Student: What is the starting design, and how does it sit on its target?

Tutor: It is a 92-residue minibinder against a nuclear transport factor 2 family protein from Variovorax.

Target sequence: MPENFEARTERAPDADKAAVIAADDARLAAMCGNDLHALGQLLDDGLSYCHSTGAVEDKSQYLDALRSGRVKYVSMQRDIAHLGRWGACAVMQGTVGVTAEVAGQPYRTRAAFTATWVETHGAWRMAAWQATPSTHA

Starting design: MSEAERNFRILAEMGSVLNRLVDEEEDEEMLEKLQILLDYVMELMGMYAYYDSSSEEQKELFNRLSRETLELYREVIEEYERLRRAREEEER

Structure prediction before any mutation:
């Protein structure tokens, strides 16, 4: 017998994780492209966005910062350290490097983050974000 | 001028200084402190886009965080200045 592999009879966890990663890739691209419509489709209506200062924004507040031009993302680089999935919920942890302009001033930083994604109506949407300043990978 | 406007202007001044210092600083420990402080300042500046539509509780938190960030800024700048003076003495 030339083959002793059985095709997987169940969805592989890697395929489900790939969908979450693709959604996060689209989120980063929408942020850097200032595509508020695309970004809004990738954020859950109940979004809780917690900054490293401890201040929390909802979805409309987060989008307002970009809509106003107060925050402009120039480029972002994201590394994923952990990604776990439990049904329609996924938790992603990693680091992100950000080059941005804030209130007309250039800004570069790195942050450690945890993001929670939920699958609703056939699409993954980010429902929670927490960041902590980090100078490490 | 409102407290919010005053705090924003102070944050903007701190951000300008910190951006310059992080570009110049070579000591890894001091650079980390300056960068963390810059992160706080820039996050707070960005939040002004929605300050007026925030709840009174969020406005109070935002203003408190701005004041606490200013206090930390003063401490870090004092430490930075001590390091700079020490380096100048060594170069003599």
């Amino acid at each position: 017998m030339p083959e002793n592999f059985e095709a997987r009879t169940e969805r592989a966890p890697d395929a489900d994780k790939a969908a979450v990663i693709a959604a996060d890739d689209a989120r980063l691209a929408a942020m850097c492209g200032n595509d508020l419509h695309a970004l809004g489709q990738l954020l859950d209506d109940g979004l809780s966005y917690c900054h490293s200062t401890g201040a929390v924004e909802d979805k409309s507040q987060y989008l307002d910062a970009l809509r106003s031009g107060r925050v402009k993302y120039v480029s972002m680089q994201r590394d994923i350290a952990h990604l776990g999935r439990w049904g329609a919920c996924a938790v992603m942890q990693g680091t992100v490097g950000v080059t941005a302009e804030v209130a007309g001033q250039p800004y570069r930083t790195r942050a450690a983050f945890t993001a929670t994604w939920v699958e609703t109506h056939g699409a993954w949407r980010m429902a929670a974000w927490q960041a902590t300043p980090s100078t490490h990978a | 001028m409102s407290e919010a406007e005053r705090n924003f202007r102070i944050l903007a001044e701190m951000g300008s200084v910190l951006n310059r210092l992080v570009d110049e600083e070579e000591d890894e420990e001091m650079l980390e402190k300056l960068q963390i402080l810059l992160d706080y300042v820039m996050e707070l500046m960005g939040m002004y886009a929605y300050y007026d539509s925030s709840s009174e509780e969020q406005k109070e938190l935002f203003n408190r965080l701005s004041r606490e960030t200013l206090e930390l800024y003063r401490e870090v700048i004092e430490e930075y200045e001590r390091l700079r003076r020490a380096r100048e003495e060594e170069e003599r």

The binder's second helix makes most of the contacts, including those with target H51 to T53, V102 and Y107. Its first helix hydrogen-bonds to target Q105 and P106, and its third to Q61. Every structure and outcome we discuss is predicted by computer, not measured.

Student: Each mutant is compared with the best design so far, the baseline. What does D to F at position 39 do?

Tutor: Binder D39 hydrogen-bonds to target Y107 and T109 and rests against P133. The substitution is predicted to be harmful. No reliable binding pose emerges, perhaps because a bulky, nonpolar ring cannot replace those bonds.

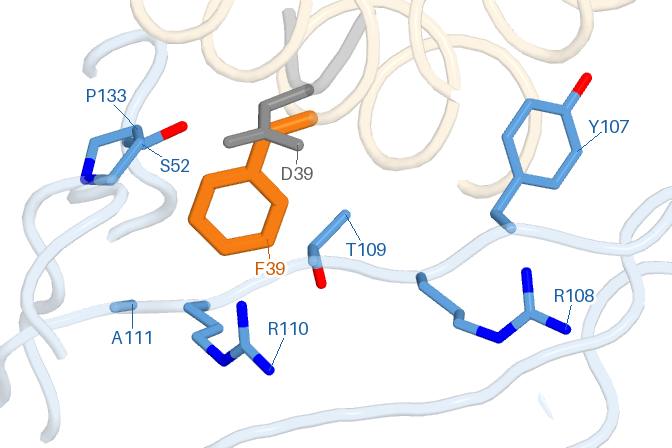
D to F at position 39 near target Y107, T109 and P133, with the old side chain gray, the new one orange and target residues blue. Dashes in these pictures mark polar contacts in a single prediction; the text goes by what most predictions agree on, which may be fewer bonds.

Student: And D to H at position 39, replacing that same hydrogen-bonding acid?

Tutor: This mutant scores far below the baseline, again without a dependable pose. Histidine is polar, so the trouble may be its ring shape or the missing negative charge.

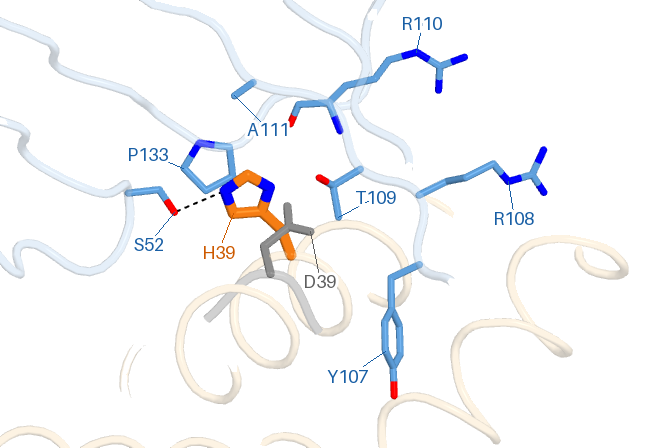
D to H at position 39, near target Y107, T109 and P133.

Student: What about G to I at position 46?

Tutor: Binder G46, in the second helix, only grazes target A65, V71 and V102. The substitution is predicted to be helpful and enters the baseline. Isoleucine nestles against both valines, probably filling a hydrophobic gap. Binder D39 also trades its bonds to target Y107 and T109 for one to S52.

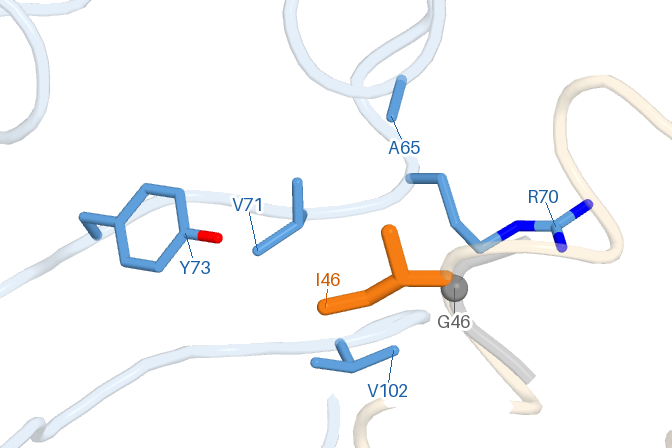
G to I at position 46, near target A65, V71 and V102.

Student: How does V to W at position 41 fare?

Tutor: Binder V41 has only marginal contact with target Y107. Tryptophan is predicted to be very harmful, leaving no trustworthy pose. It may crowd the interface or the binder's own helices.

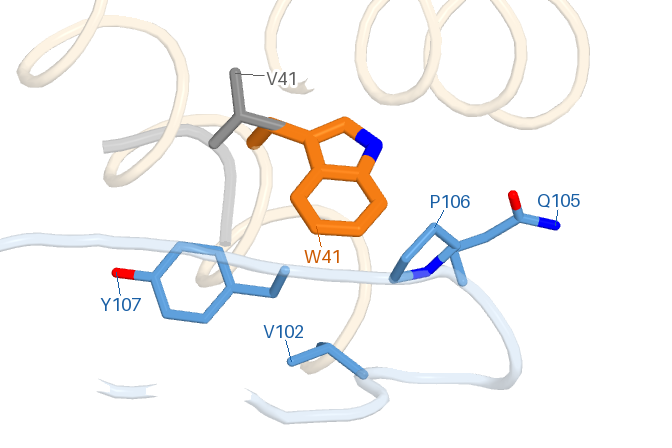
V to W at position 41, near target V102 and Y107.

Student: What happens with Y to A at position 50?

Tutor: Binder Y50 hydrogen-bonds to target E57 and lies against E57, Q61 and A65. The mutant scores about level with the baseline and is not kept. Alanine still touches target Q61, while binder S53 gains a bond to target D64. The ring seems dispensable, perhaps because other contacts compensate.

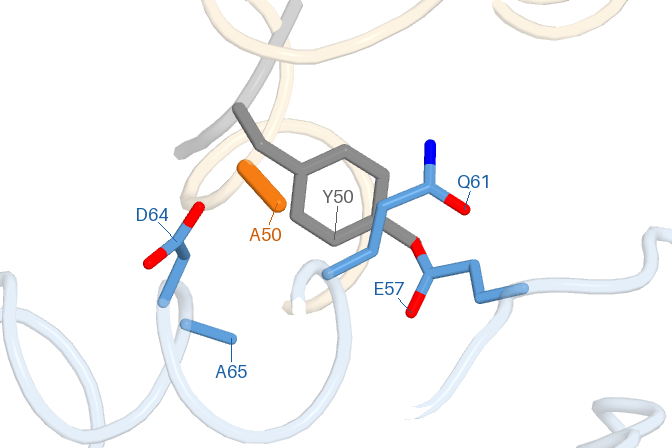
Y to A at position 50, near target E57, Q61 and A65.

Student: And E to A at position 32?

Tutor: Binder E32 leans on T135 in a target loop. The substitution is predicted to be harmless, without earning a place in the baseline. Alanine hardly reaches the threonine, suggesting that this contact contributes little.

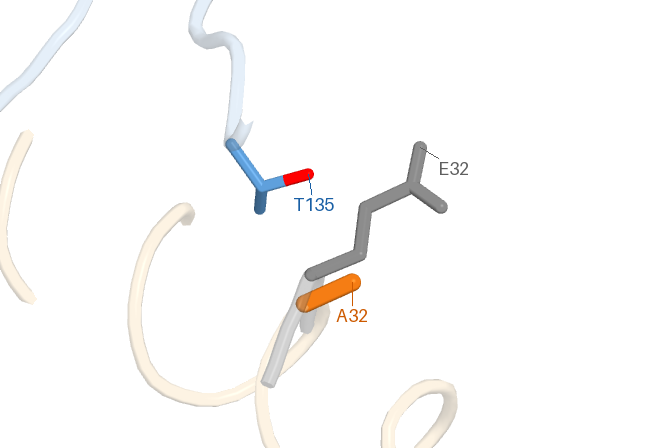
E to A at position 32, near target T135.

Student: What does E to S at position 43 change?

Tutor: Binder E43 sits against target H51 and S52, hydrogen-bonding to the S52 side chain and the backbone of S52 and T53. Serine scores below the baseline. It keeps the H51 contact but none of those bonds, probably being too short and lacking a carboxylate to accept them.

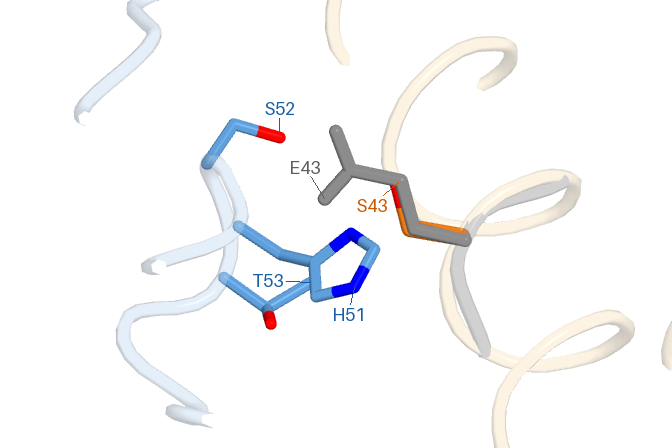
E to S at position 43, near target H51, S52 and T53.

Student: How about A to I at position 49?

Tutor: Binder A49, on the second helix, rests against target R70. Isoleucine is predicted to be very harmful. It still meets R70, but binder F8 loses touch with target R70 and A103. The extra bulk may push the binder out of position.

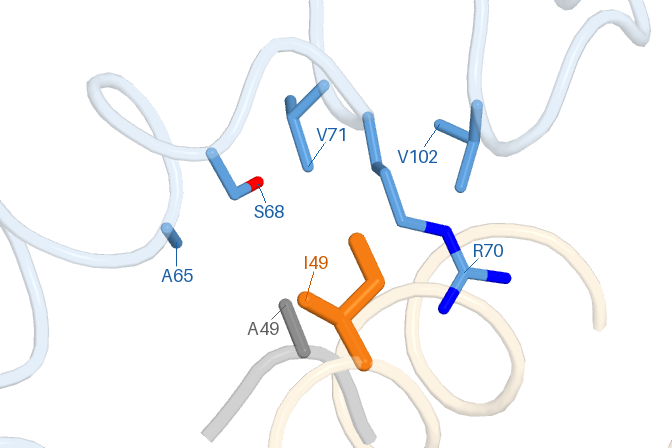
A to I at position 49, near target S68, R70 and V71.

Student: What about D to E at position 39?

Tutor: In this baseline, binder D39 hydrogen-bonds to target S52 and touches T109. The two designs score about the same, so aspartate stays. Glutamate preserves both contacts and also reaches target P133. Given the results with rings, this site appears to prefer an acid of either length.

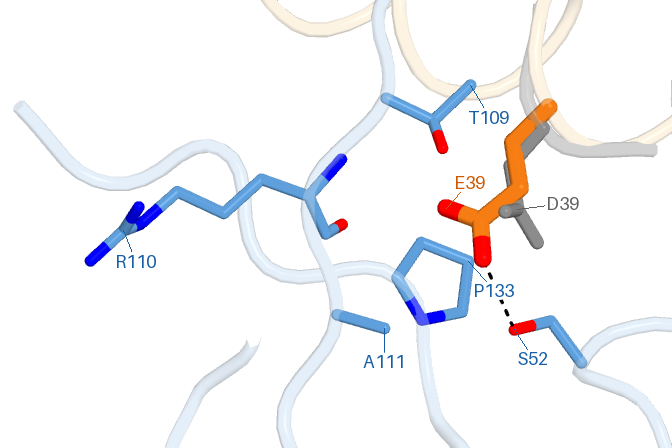
D to E at position 39, near target S52, T109 and P133.

Student: And A to L at position 49, where alanine meets target R70?

Tutor: The mutant scores far below the baseline. Leucine touches target V71 as well as R70, but binder M45 loses its backbone bond to R70, and binder M42 leaves target V102. The added contact seems to cost the neighbors their fit.

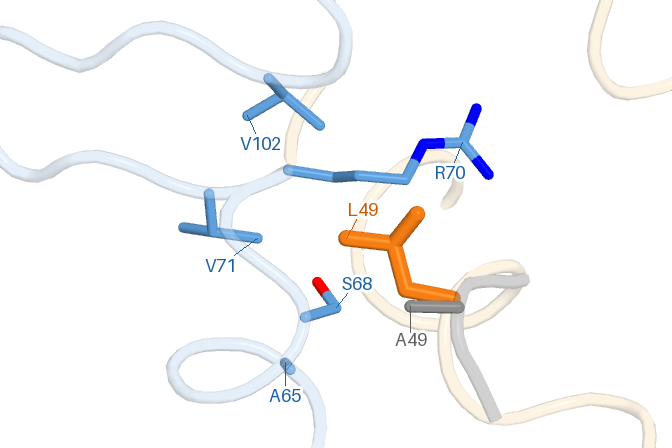
A to L at position 49, near target R70 and V71.

Student: What does G to A at position 15 do?

Tutor: Binder G15, in the first helix, just brushes target Y107. Alanine is predicted to be helpful, and joins I46 in the baseline. It only skims target Q105, but the backbones of binder A12 and S16 regain bonds to that residue, and binder Q35 bonds again to the backbone of target R108. Binder D39 lets go of target S52. Alanine favors helices more than glycine does, so it may act by steadying this one.

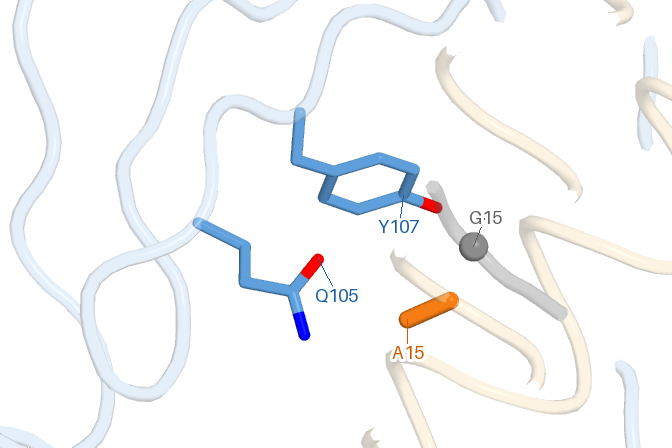
G to A at position 15, near target Q105 and Y107.

Student: How does A to Y at position 49 fare?

Tutor: With the alanine against target R70 replaced, the mutant scores far below the new baseline. Tyrosine reaches target D64, S68 and R70, and binder D23 gains a salt bridge to target R108. However, binder F8 leaves target R70, and binder E43 loses its bond to the backbone of target S52. Again, bulk appears to shift the binder.

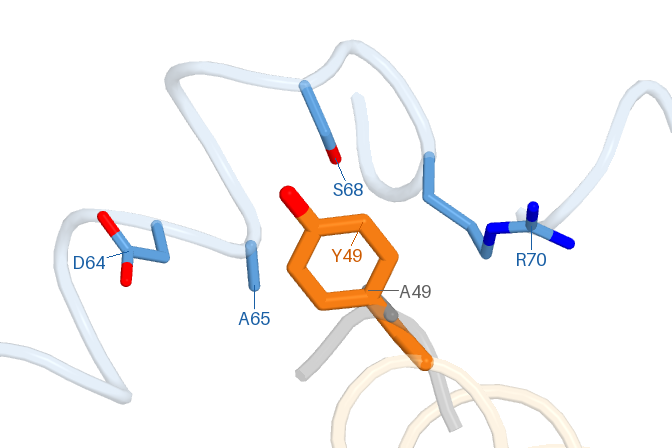
A to Y at position 49, near target D64, S68 and R70.

Student: What about M to I at position 42?

Tutor: Binder M42 lies against target V102 and Y107. The substitution is predicted to be very harmful. Isoleucine keeps both partners, so its own contacts do not explain this. Binder A12 and S16 lose their bonds to target Q105, perhaps because a stiff, branched side chain fits less well than flexible methionine.

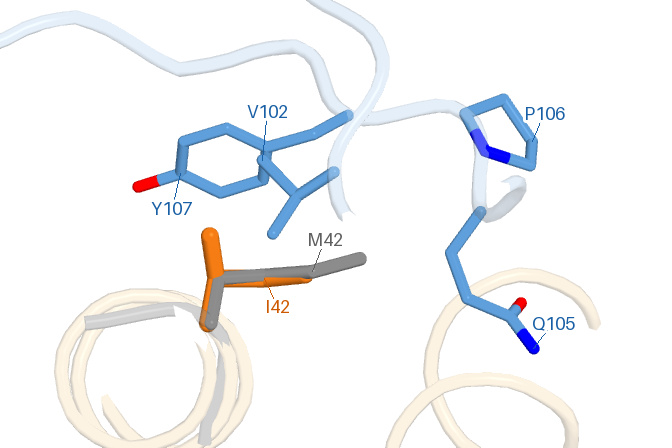
M to I at position 42, near target V102, Q105 and Y107.

Student: And E to D at position 43?

Tutor: Binder E43 still touches target H51 and bonds to S52 and T53. Aspartate is predicted to be harmless but no improvement, so glutamate remains. The shorter acid retains the H51 contact and a bond to the S52 backbone, which may be enough.

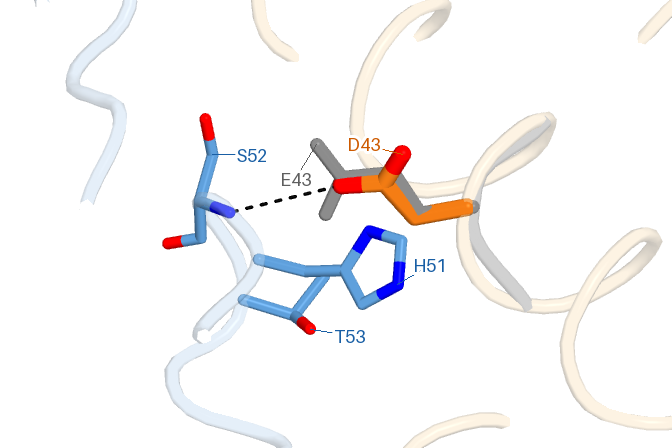
E to D at position 43, near target H51, S52 and T53.

Student: What happens with E to R at position 43, in place of that glutamate and its bonds?

Tutor: It scores far below the baseline, and no convincing pose is found. Arginine is long, positive and a hydrogen-bond donor, probably a poor match for a loop that welcomes acceptors.

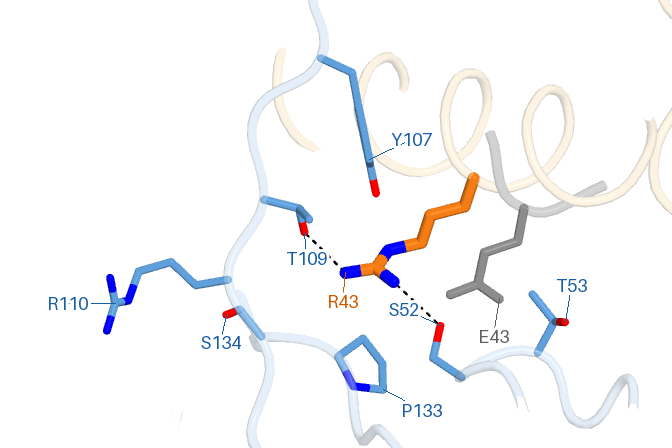
E to R at position 43, near target S52 and T53.

Student: How about A to G at position 49?

Tutor: Removing the methyl group that meets target R70 is predicted to be harmful. Glycine scarcely contacts R70, and binder M45 loses its backbone bond to it. Alanine seems to offer contact and helix stability without crowding.

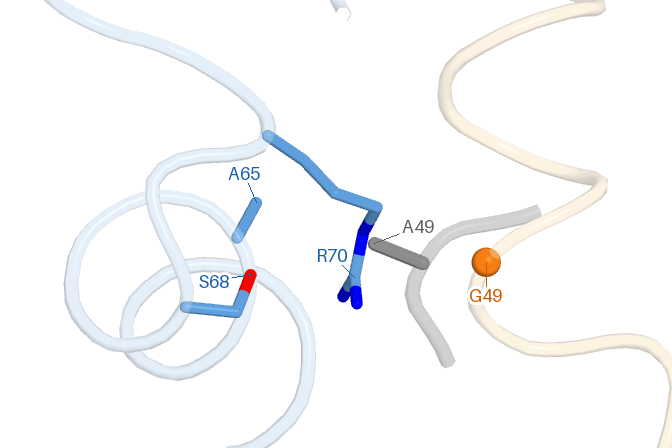
A to G at position 49, near target A65, S68 and R70.

Student: And N to Q at position 19?

Tutor: Binder N19, in the first helix, hydrogen-bonds to the backbone of target P106. Glutamine scores far below the baseline. It only grazes target P106, Y107 and R108, and the bonds from binder A12 and S16 to target Q105 vanish too. One extra carbon probably carries the amide out of bonding position.

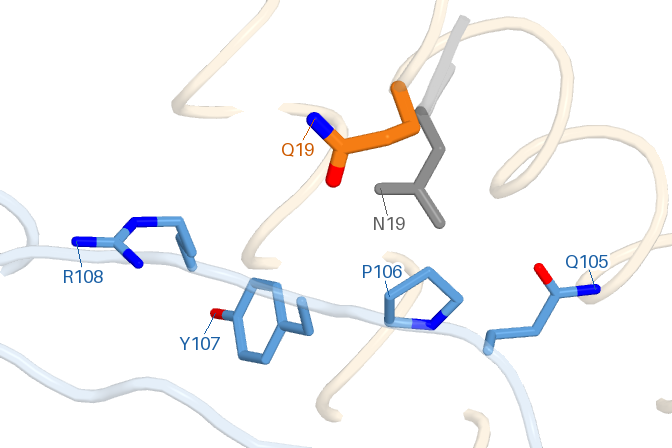
N to Q at position 19, near target P106, Y107 and R108.

Student: Which design is best overall?

Tutor: The one combining G to I at position 46 with G to A at position 15. It scores far above the start, and its interface is predicted with confidence.

Final design: MSEAERNFRILAEMASVLNRLVDEEEDEEMLEKLQILLDYVMELMIMYAYYDSSSEEQKELFNRLSRETLELYREVIEEYERLRRAREEEER

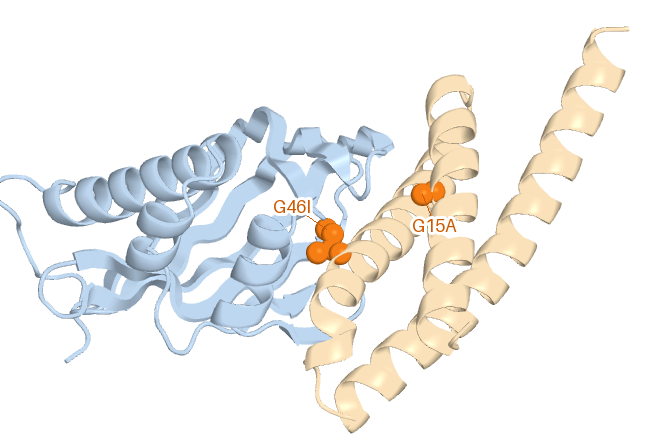
The final complex, with the target pale blue, the binder pale orange and the side chains that differ from the start as orange spheres.

Student: So what does this target want from a binder?

Tutor: The predictions favor a second helix that pairs hydrophobic contacts with acids. Binder I46 fills the space by target V71 and V102, and flexible M42 lies against target V102 and Y107. Either acid serves at binder position 43, facing the target's S52 loop, and at position 39, where the final aspartate bonds to target Y107 and T109. Binder position 49 does best with alanine against target R70. On the first helix, the predictions favor alanine at 15 and asparagine at 19, with bonds to target Q105 and P106 intact.

Binder positions 32 and 50 each tolerate alanine. The predictions argue against rings at binder position 39, tryptophan at 41, isoleucine at 42, serine or arginine at 43, glutamine at 19, and either glycine or bulky side chains at 49.